Variants of a nanobody against a SiaC family domain

A glutamate stood out as the only acidic residue in this binding site, set on a strand beside proline-rich loops. The target was a SiaC family regulatory phosphoprotein domain-containing protein from Bacteroidota, possibly a single domain of it, and the binder was a nanobody. All structures and binding effects described here were computed, and none was measured.

Target sequence: MSMKSLIIDSTANSPKILFDPDTSSFEISGESRPENASVFYKPVMDWIKELETFFTEQDMPVNSPFIFKFRFEYFNSTSAKFILDFCKKLGRLHSLGHPIVVHWHYEEDDEDMLEVGQEMSRMSKFPFELVREAVG

Starting nanobody: EVQLVESGGGVVQPGGSLRLSCAASGFTFSRNIMYWYRQAAGIERELIASIYSQGNTWYVDSVKGRFTISRDNSENTMYLQMNSLRAEDTGLYYCAAIVTLPGVPLFYWGQGTLVTVSS

In silico complex, binder last:
């Protein structure tokens, strides 16, 4: 059984996407202010829908955790909508018993990103691991 | 080696209480997310509660207000306090953890402890 990879290189305005089940790597990082957020995020949203289907076809929870790492430097309000929708889908999978974990990274001096992570967790109805990064 | 051993299951009347324990070994307990699942006959395992390394908790709606997950990091033990038990709470209760050893993070299961709620 296999889940497809989604790999998108970052640009100045859009984040890197690395969803690779073969290496157990699930990461989104960088800056998100794409010119057309719905176009940029469509493959990301399609990928999570396929993940939902993948878990529906399993009779038992899978044994390997899906740890999603969010390392945003910044994202605008249109990106936030898609990021929240993605996290809500993760929360639904979590509530069904699937081994979904979110690591929300923030730099230690970025109180806004910490607060955004706390808000994303609240709105998605499941806890995130909030990971403080030292400024160096 | 990672080991998770549940205990505290038994037979109890409706409205009664039980406290389950999960003794963990083979990993740094305080840094890992711990879970309780349950499984009734003929039904898939259901996640009922989780507790994160920072102490944040999550509960499925059917047990909210009746069940309390907790952990004692000094004893490497997680607990599930179950109050106001009902017949539909009957099942095999599993402890589980996500453990990151050098290499790949994996999901580990205990053997389960049986809870029977009957009048």
């Amino acid at each position: 059984m296999s889940m497809k990879s989604l790999i998108i290189d970052s640009t100045a305005n859009s984040p890197k996407i690395l969803f690779d089940p073969d290496t157990s790597s699930f990461e989104i990082s960088g800056e998100s202010r794409p010119e057309n957020a719905s176009v940029f995020y469509k493959p990301v949203m399609d990928w999570i829908k396929e993940l939902e289907t993948f878990f529906t076809e399993q009779d038992m929870p899978v044994n390997s955790p899906f740890i999603f790492k969010f390392r945003f430097e910044y994202f605008n309000s249109t990106s936030a909508k898609f990021i929240l929708d993605f996290c809500k889908k993760l929360g639904r999978l979590h509530s069904l018993g699937h081994p979904i974990v979110v690591h929300w990274h923030y730099e230690e001096d970025d109180e806004d990103m910490l607060e955004v992570g706390q808000e994303m967790s609240r709105m998605s109805k499941f806890p995130f691991e909030l990971v403080r990064e030292a400024v160096g | 080696e990672v080991q998770l051993v549940e205990s505290g299951g038994g037979v109890v009347q409706p409205g009664g209480s039980l406290r389950l324990s999960c003794a963990a070994s083979g990993f740094t307990f305080s840094r890992n997310i711990m879970y309780w699942y349950r499984q009734a006959a003929g039904i898939e395992r259901e996640l009922i509660a989780s507790i994160y390394s920072q102490g944040n908790t999550w509960y499925v709606d059917s047990v909210k207000g009746r069940f309390t997950i907790s952990r004692d990091n000094s004893e490497n033990t997680m607990y599930l306090q179950m109050n106001s038990l009902r017949a539909e709470d009957t099942g095999l209760y599993y402890c589980a953890a996500i453990v990151t050893l050098p290499g790949v993070p994996l999901f580990y299961w205990g053997q389960g402890t049986l809870v029977t709620v009957s009048s």

Residues are numbered sequentially along each chain, without an antibody numbering scheme, and every edit was made in the nanobody. In the starting model, its CDR2 loop lay along target residues K125 to L130, which included that glutamate, E129. CDR3 met the target loop around N63 and P65, while framework residues Y37 and L47 rested against target G97. Each variant was built on the running best, initially the starting design, and compared with it.

Variant 1. S53Y/W58H/L106V replaced a serine hydrogen-bonded to target E129, a tryptophan packed against target H94, S95, F126 and P127, and a leucine that grazed target N63 to P65. Predicted affinity decreased sharply, and no reliable pose emerged. Shrinking the broad tryptophan ring or crowding E129 could each have been responsible.

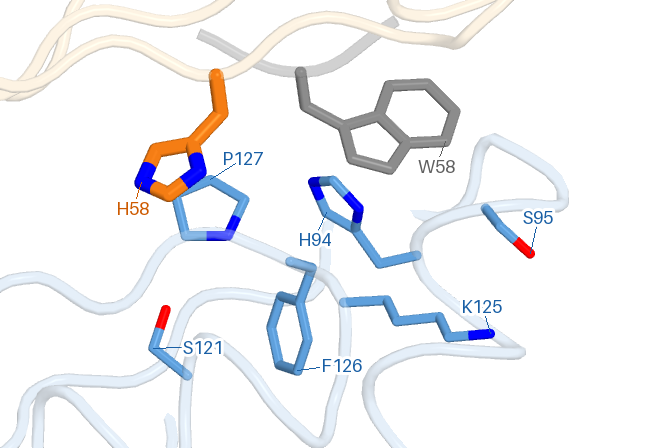
W58H near target H94, F126 and P127, with the old side chain gray, the new one orange and target residues blue. Only one of the repeated predictions is pictured each time, with dashes for its possible hydrogen bonds; the text goes by what most predictions agree on, which may be fewer bonds.

Variant 2. In Y52F/T100E/F107Y, Y52 had hydrogen-bonded to the backbone of target P127, F107 had lain against target N63 and P99, and T100 had lacked a steady partner. The result was a large decrease in predicted affinity. With the pose uncertain, the lost hydroxyl, added hydroxyl and new charge all remained possible causes.

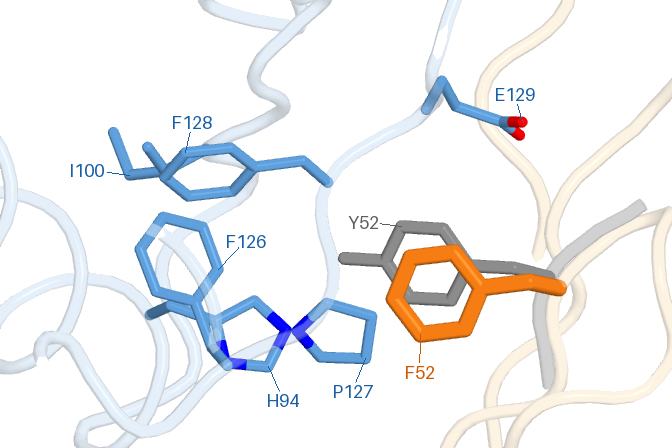
Y52F, laid onto the earlier pose, beside target P127, F128 and E129.

Variant 3. Q54R/T100E/G103P/L106P changed a glutamine bonded to the backbone of target L130 and three CDR3 residues with little or no target contact. Predicted affinity decreased steeply, leaving no dependable pose. Proline restricts the backbone, so the new prolines may have reshaped CDR3.

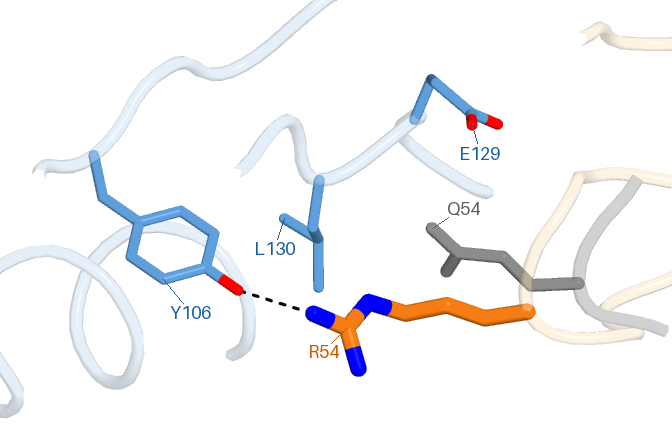
Q54R with target Y106, E129 and L130.

Variant 4. F107G removed the CDR3 ring that lay against target N63 and P99, at a position also joined to N63 by a backbone hydrogen bond. This edit alone greatly decreased predicted affinity. The nanobody could not be placed reliably, perhaps because glycine offered no packing surface and loosened the backbone that made the bond.

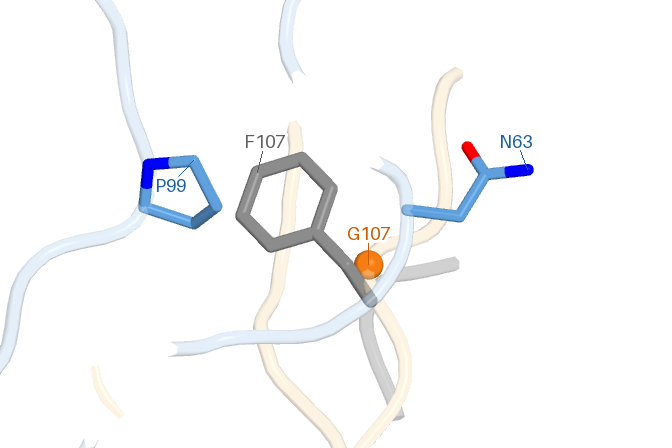
F107G beside target N63 and P99.

Variant 5. S50D/Y52F/L106D put aspartates where the nanobody had brushed target H94 and the N63 loop, and removed the tyrosine hydroxyl near target P127. A large decrease in predicted affinity followed, with the pose unresolved. Partly burying a carboxylate costs favorable contacts with water, which may have contributed.

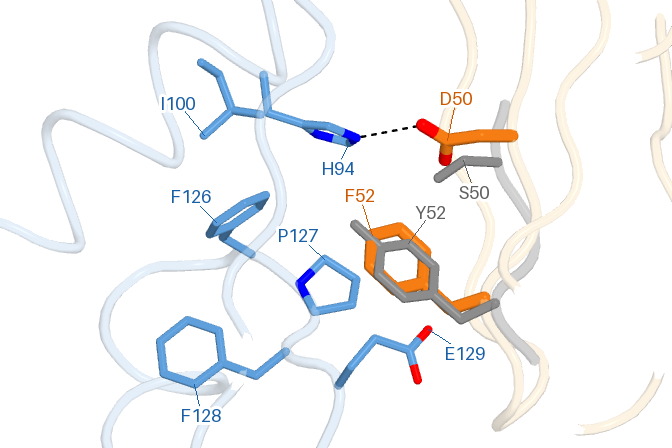
Y52F and S50D near target H94, P127 and E129.

Variant 6. I33R/Q54E/T57L altered a CDR1 isoleucine resting on target V101, the glutamine bonded to target L130, and a threonine skimming target P127. Predicted affinity decreased heavily, and the new contacts were uncertain. Arginine may have suited the nonpolar valine poorly, and glutamate could have been repelled by target E129.

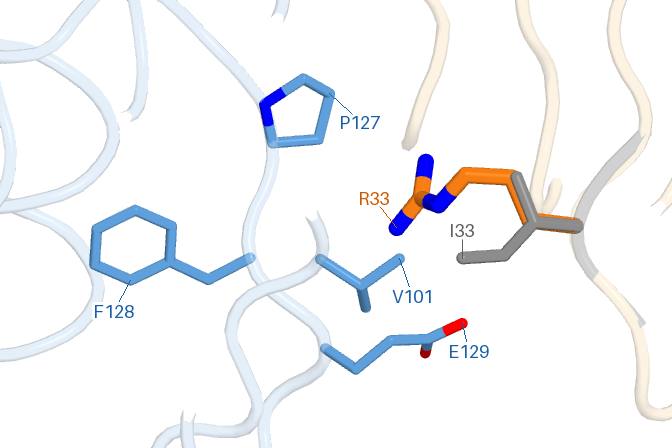
I33R, laid onto the earlier pose, near target V101 and E129.

Variant 7. Y35F/T57N/I98N/L106H replaced an isoleucine packed against target P65, along with residues in light contact with target V101, P127 and the N63 loop. The decrease in predicted affinity was large. No trustworthy pose was available, but putting polar asparagine against a proline ring was one plausible cost.

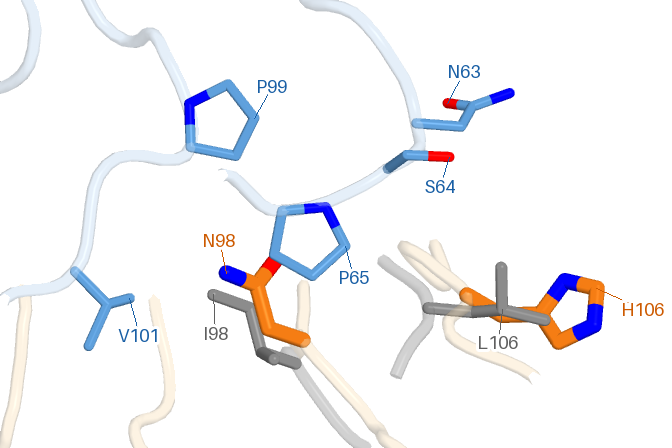
I98N and L106H, laid onto the earlier pose, with target N63, P65 and P99.

Variant 8. Y52D/Q54D/L106V/F107Y changed the CDR2 residues bonded to the backbones of target P127 and L130, plus the CDR3 pair beside target N63. Predicted affinity decreased sharply, without a settled pose. Two new negative charges near target E129 may have been unfavorable, though no edit was isolated.

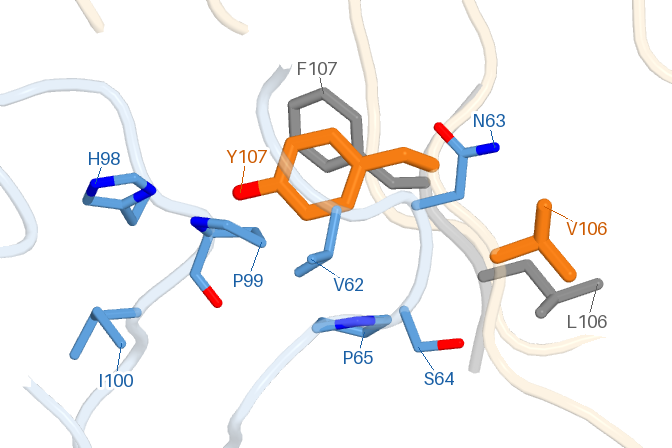
F107Y and L106V, laid onto the earlier pose, near target N63, P65 and P99.

Variant 9. S50E/S53T/W58L edited the serines beside target H94 and E129, and the tryptophan that spanned target H94 to P127 across the site and bonded to the backbone of target K125. It brought a steep decrease in predicted affinity and no reliable pose. Leucine cannot supply tryptophan's hydrogen bond or flat surface, making that edit a reasonable suspect.

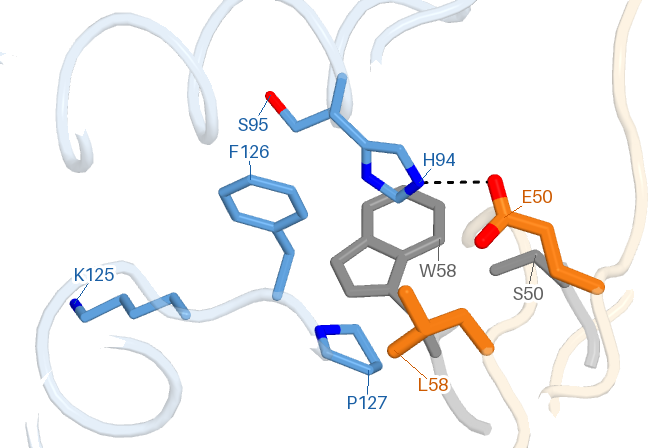
W58L and S50E with target H94, K125, F126 and P127.

Variant 10. Y52F/Q54R/L106Q changed the hydrogen-bond partners of target P127 and L130, and the leucine at the edge of the target's N63 loop. Predicted affinity decreased. The pose was uncertain, so disruption of those CDR2 bonds was only a possible explanation.

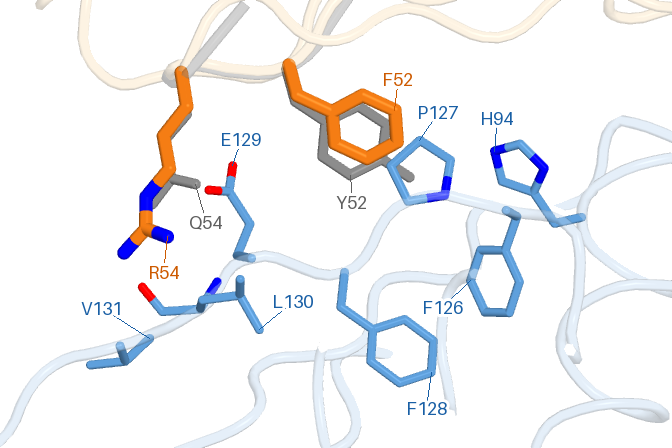
Y52F and Q54R, laid onto the earlier pose, along target P127 to L130.

Variant 11. Y52N put a short amide in place of the tyrosine that covered target P127 and E129. On its own, it decreased predicted affinity. No dependable contacts could be read, but in this design asparagine apparently did not make up for the lost packing.

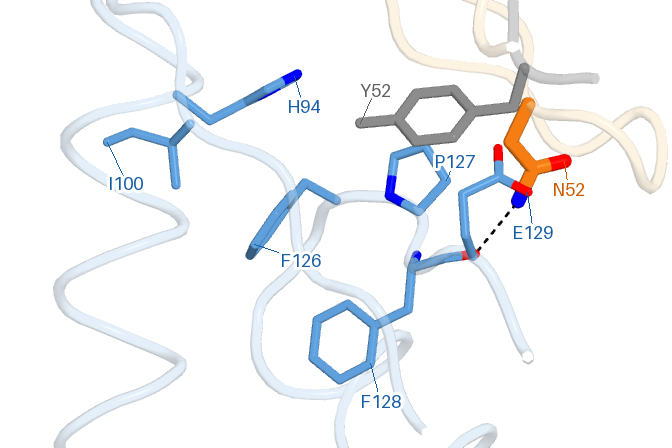
Y52N beside target P127, F128 and E129.

Variant 12. F107L exchanged the ring against target N63 and P99 for a smaller, branched hydrophobic side chain. Predicted affinity increased greatly, and this became the running best. Leucine kept the backbone bond and packing with N63 but no longer lay against P99. It may have fitted the loop more comfortably, although the contacts alone did not explain the gain.

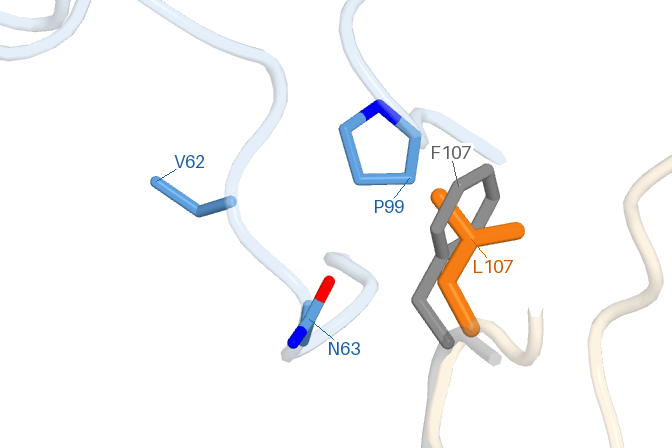
F107L with target V62, N63 and P99.

Variant 13. With L107 carried forward, S50L enlarged a CDR2 serine that only just reached target H94. A large decrease in predicted affinity resulted, and the pose became unreliable. Together with the aspartate and glutamate variants, this suggested that position 50 had little room for anything larger than serine.

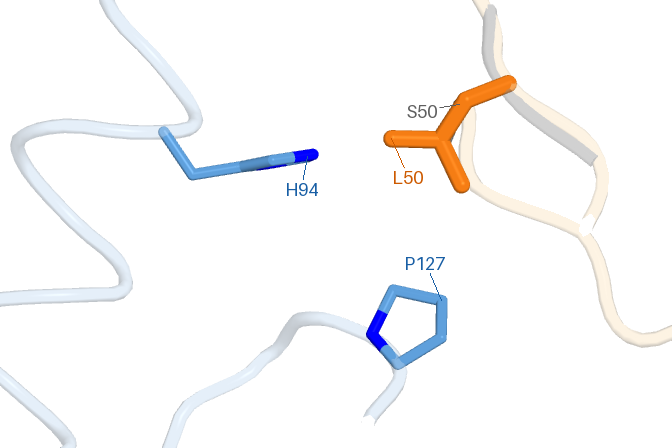
S50L, laid onto the earlier pose, near target H94 and P127.

Variant 14. F29V/T100E/L106Q changed two residues without steady target contacts and the leucine grazing target N63, S64 and P65. Predicted affinity increased, and all three edits entered the running best. V29 and E100 still had no steady partners, while Q106 merely brushed target N63 and P65, so the interface offered no clear reason.

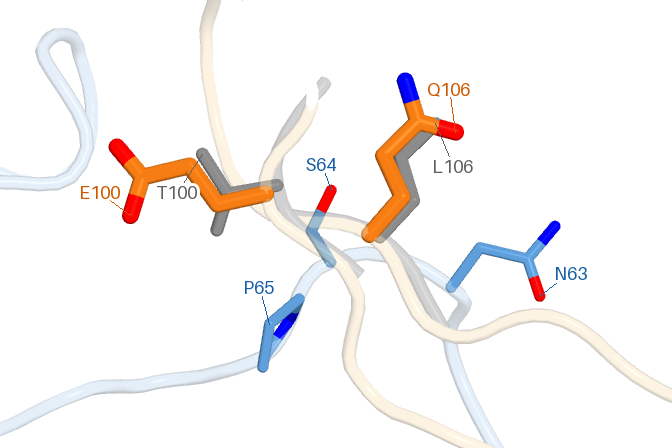
L106Q and T100E, shown with target N63, S64 and P65.

Variant 15. N32S/Y52N/S53T/Q106L replaced an asparagine with no steady contact, the tyrosine now lying across target P127 to E129, and the serine bonded to E129, while restoring leucine beside target N63. An increase in predicted affinity made this the running best. N52 hydrogen-bonded to the backbone of target F128 and packed against E129. T53 kept the bonds to target E129 and added packing, and the unedited Q54 settled against target L130. Y52N had been unfavorable alone, so its effect may have depended on neighboring T53 or earlier edits, or the other edits may have outweighed it.

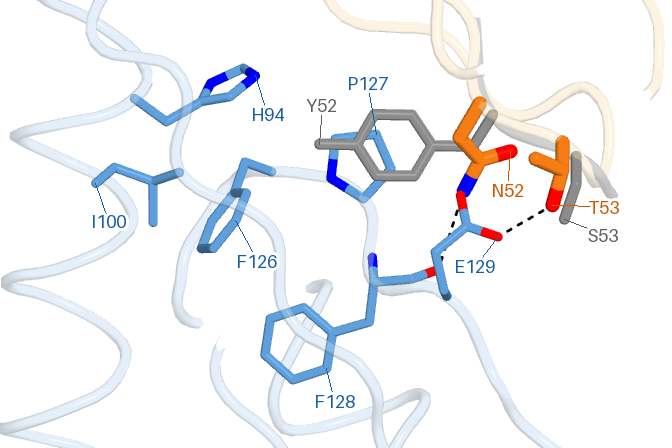
Y52N and S53T beside target P127, F128 and E129.

Variant 16. L106Y placed an aromatic ring where leucine had skimmed target N63 to P65. Predicted affinity was essentially unchanged, and the running best kept leucine. Tyrosine packed against target N63 and hydrogen-bonded to it, but a bond at the rim may simply have replaced one with water.

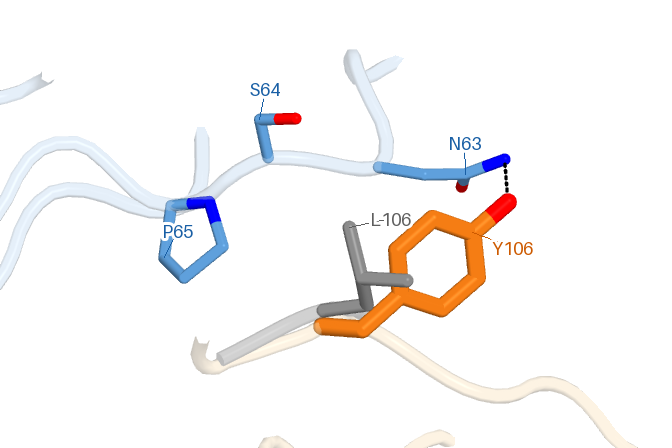
L106Y with target N63, S64 and P65.

Variant 17. N52H/T57N/P105A/L106I altered the asparagine bonded to target F128, a proline packed against target P65 and I67, and light contacts with target P127 and the N63 loop. Predicted affinity decreased. H52 lay against target P127 and bonded to E129 instead of F128, while N57 and I106 stayed peripheral. A105 scarcely reached target P65 and I67, so either lost packing or the lost backbone bond could have mattered.

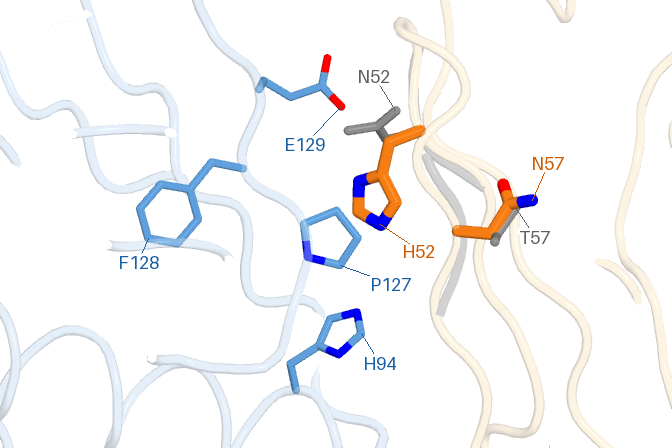
N52H and T57N near target P127, F128 and E129.

Variant 18. Y35F/T57R/P105S changed a tyrosine grazing target H94 and V101, the threonine near target P127, and the same proline. Here too, predicted affinity decreased. F35 had no steady contact, R57 remained marginal, and S105 only brushed target P65 and I67. The shared loss of packing suggested that proline suited this nonpolar patch, although it was never edited alone.

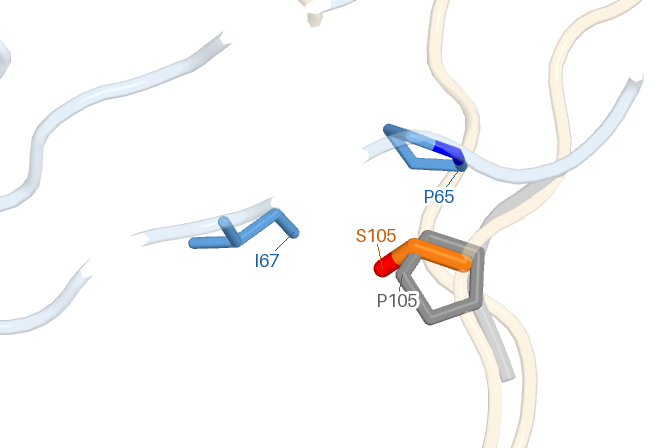
P105S beside target P65 and I67.

The best design overall was variant 15, which differed from the start by F29V/N32S/Y52N/S53T/T100E/F107L. Its predicted affinity was far higher than the starting design's, and its interface was modelled with confidence.

Final nanobody: EVQLVESGGGVVQPGGSLRLSCAASGFTVSRSIMYWYRQAAGIERELIASINTQGNTWYVDSVKGRFTISRDNSENTMYLQMNSLRAEDTGLYYCAAIVELPGVPLLYWGQGTLVTVSS

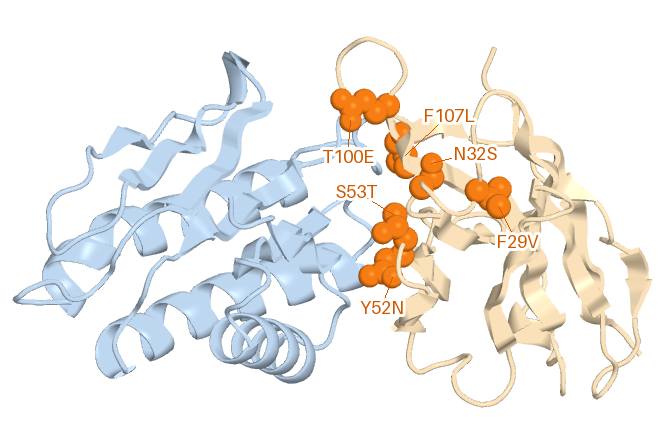
The final complex, with the target pale blue, the nanobody pale orange and side chains that differ from the start as orange spheres.

Along the target's E129 strand, the predictions favored compact polar residues in CDR2, with N52 and T53 together bonding to target F128 and E129, and Q54 reaching target L130. Beside them, the broad ring of W58 bridged target H94 and P127. At the target's N63 loop, the clearest preference was leucine at nanobody position 107. Nonpolar I33, I98 and P105 covered target V101, P65 and I67, though support for these and for W58 came only from combined edits.

The predictions disfavored glycine at 107 and larger side chains at 50. Less certainly, they argued against adding acidic residues to CDR2, shrinking W58 or replacing P105. Position 106 was more permissive, accepting leucine, glutamine or tyrosine, and an extra hydrogen bond there brought no clear predicted gain.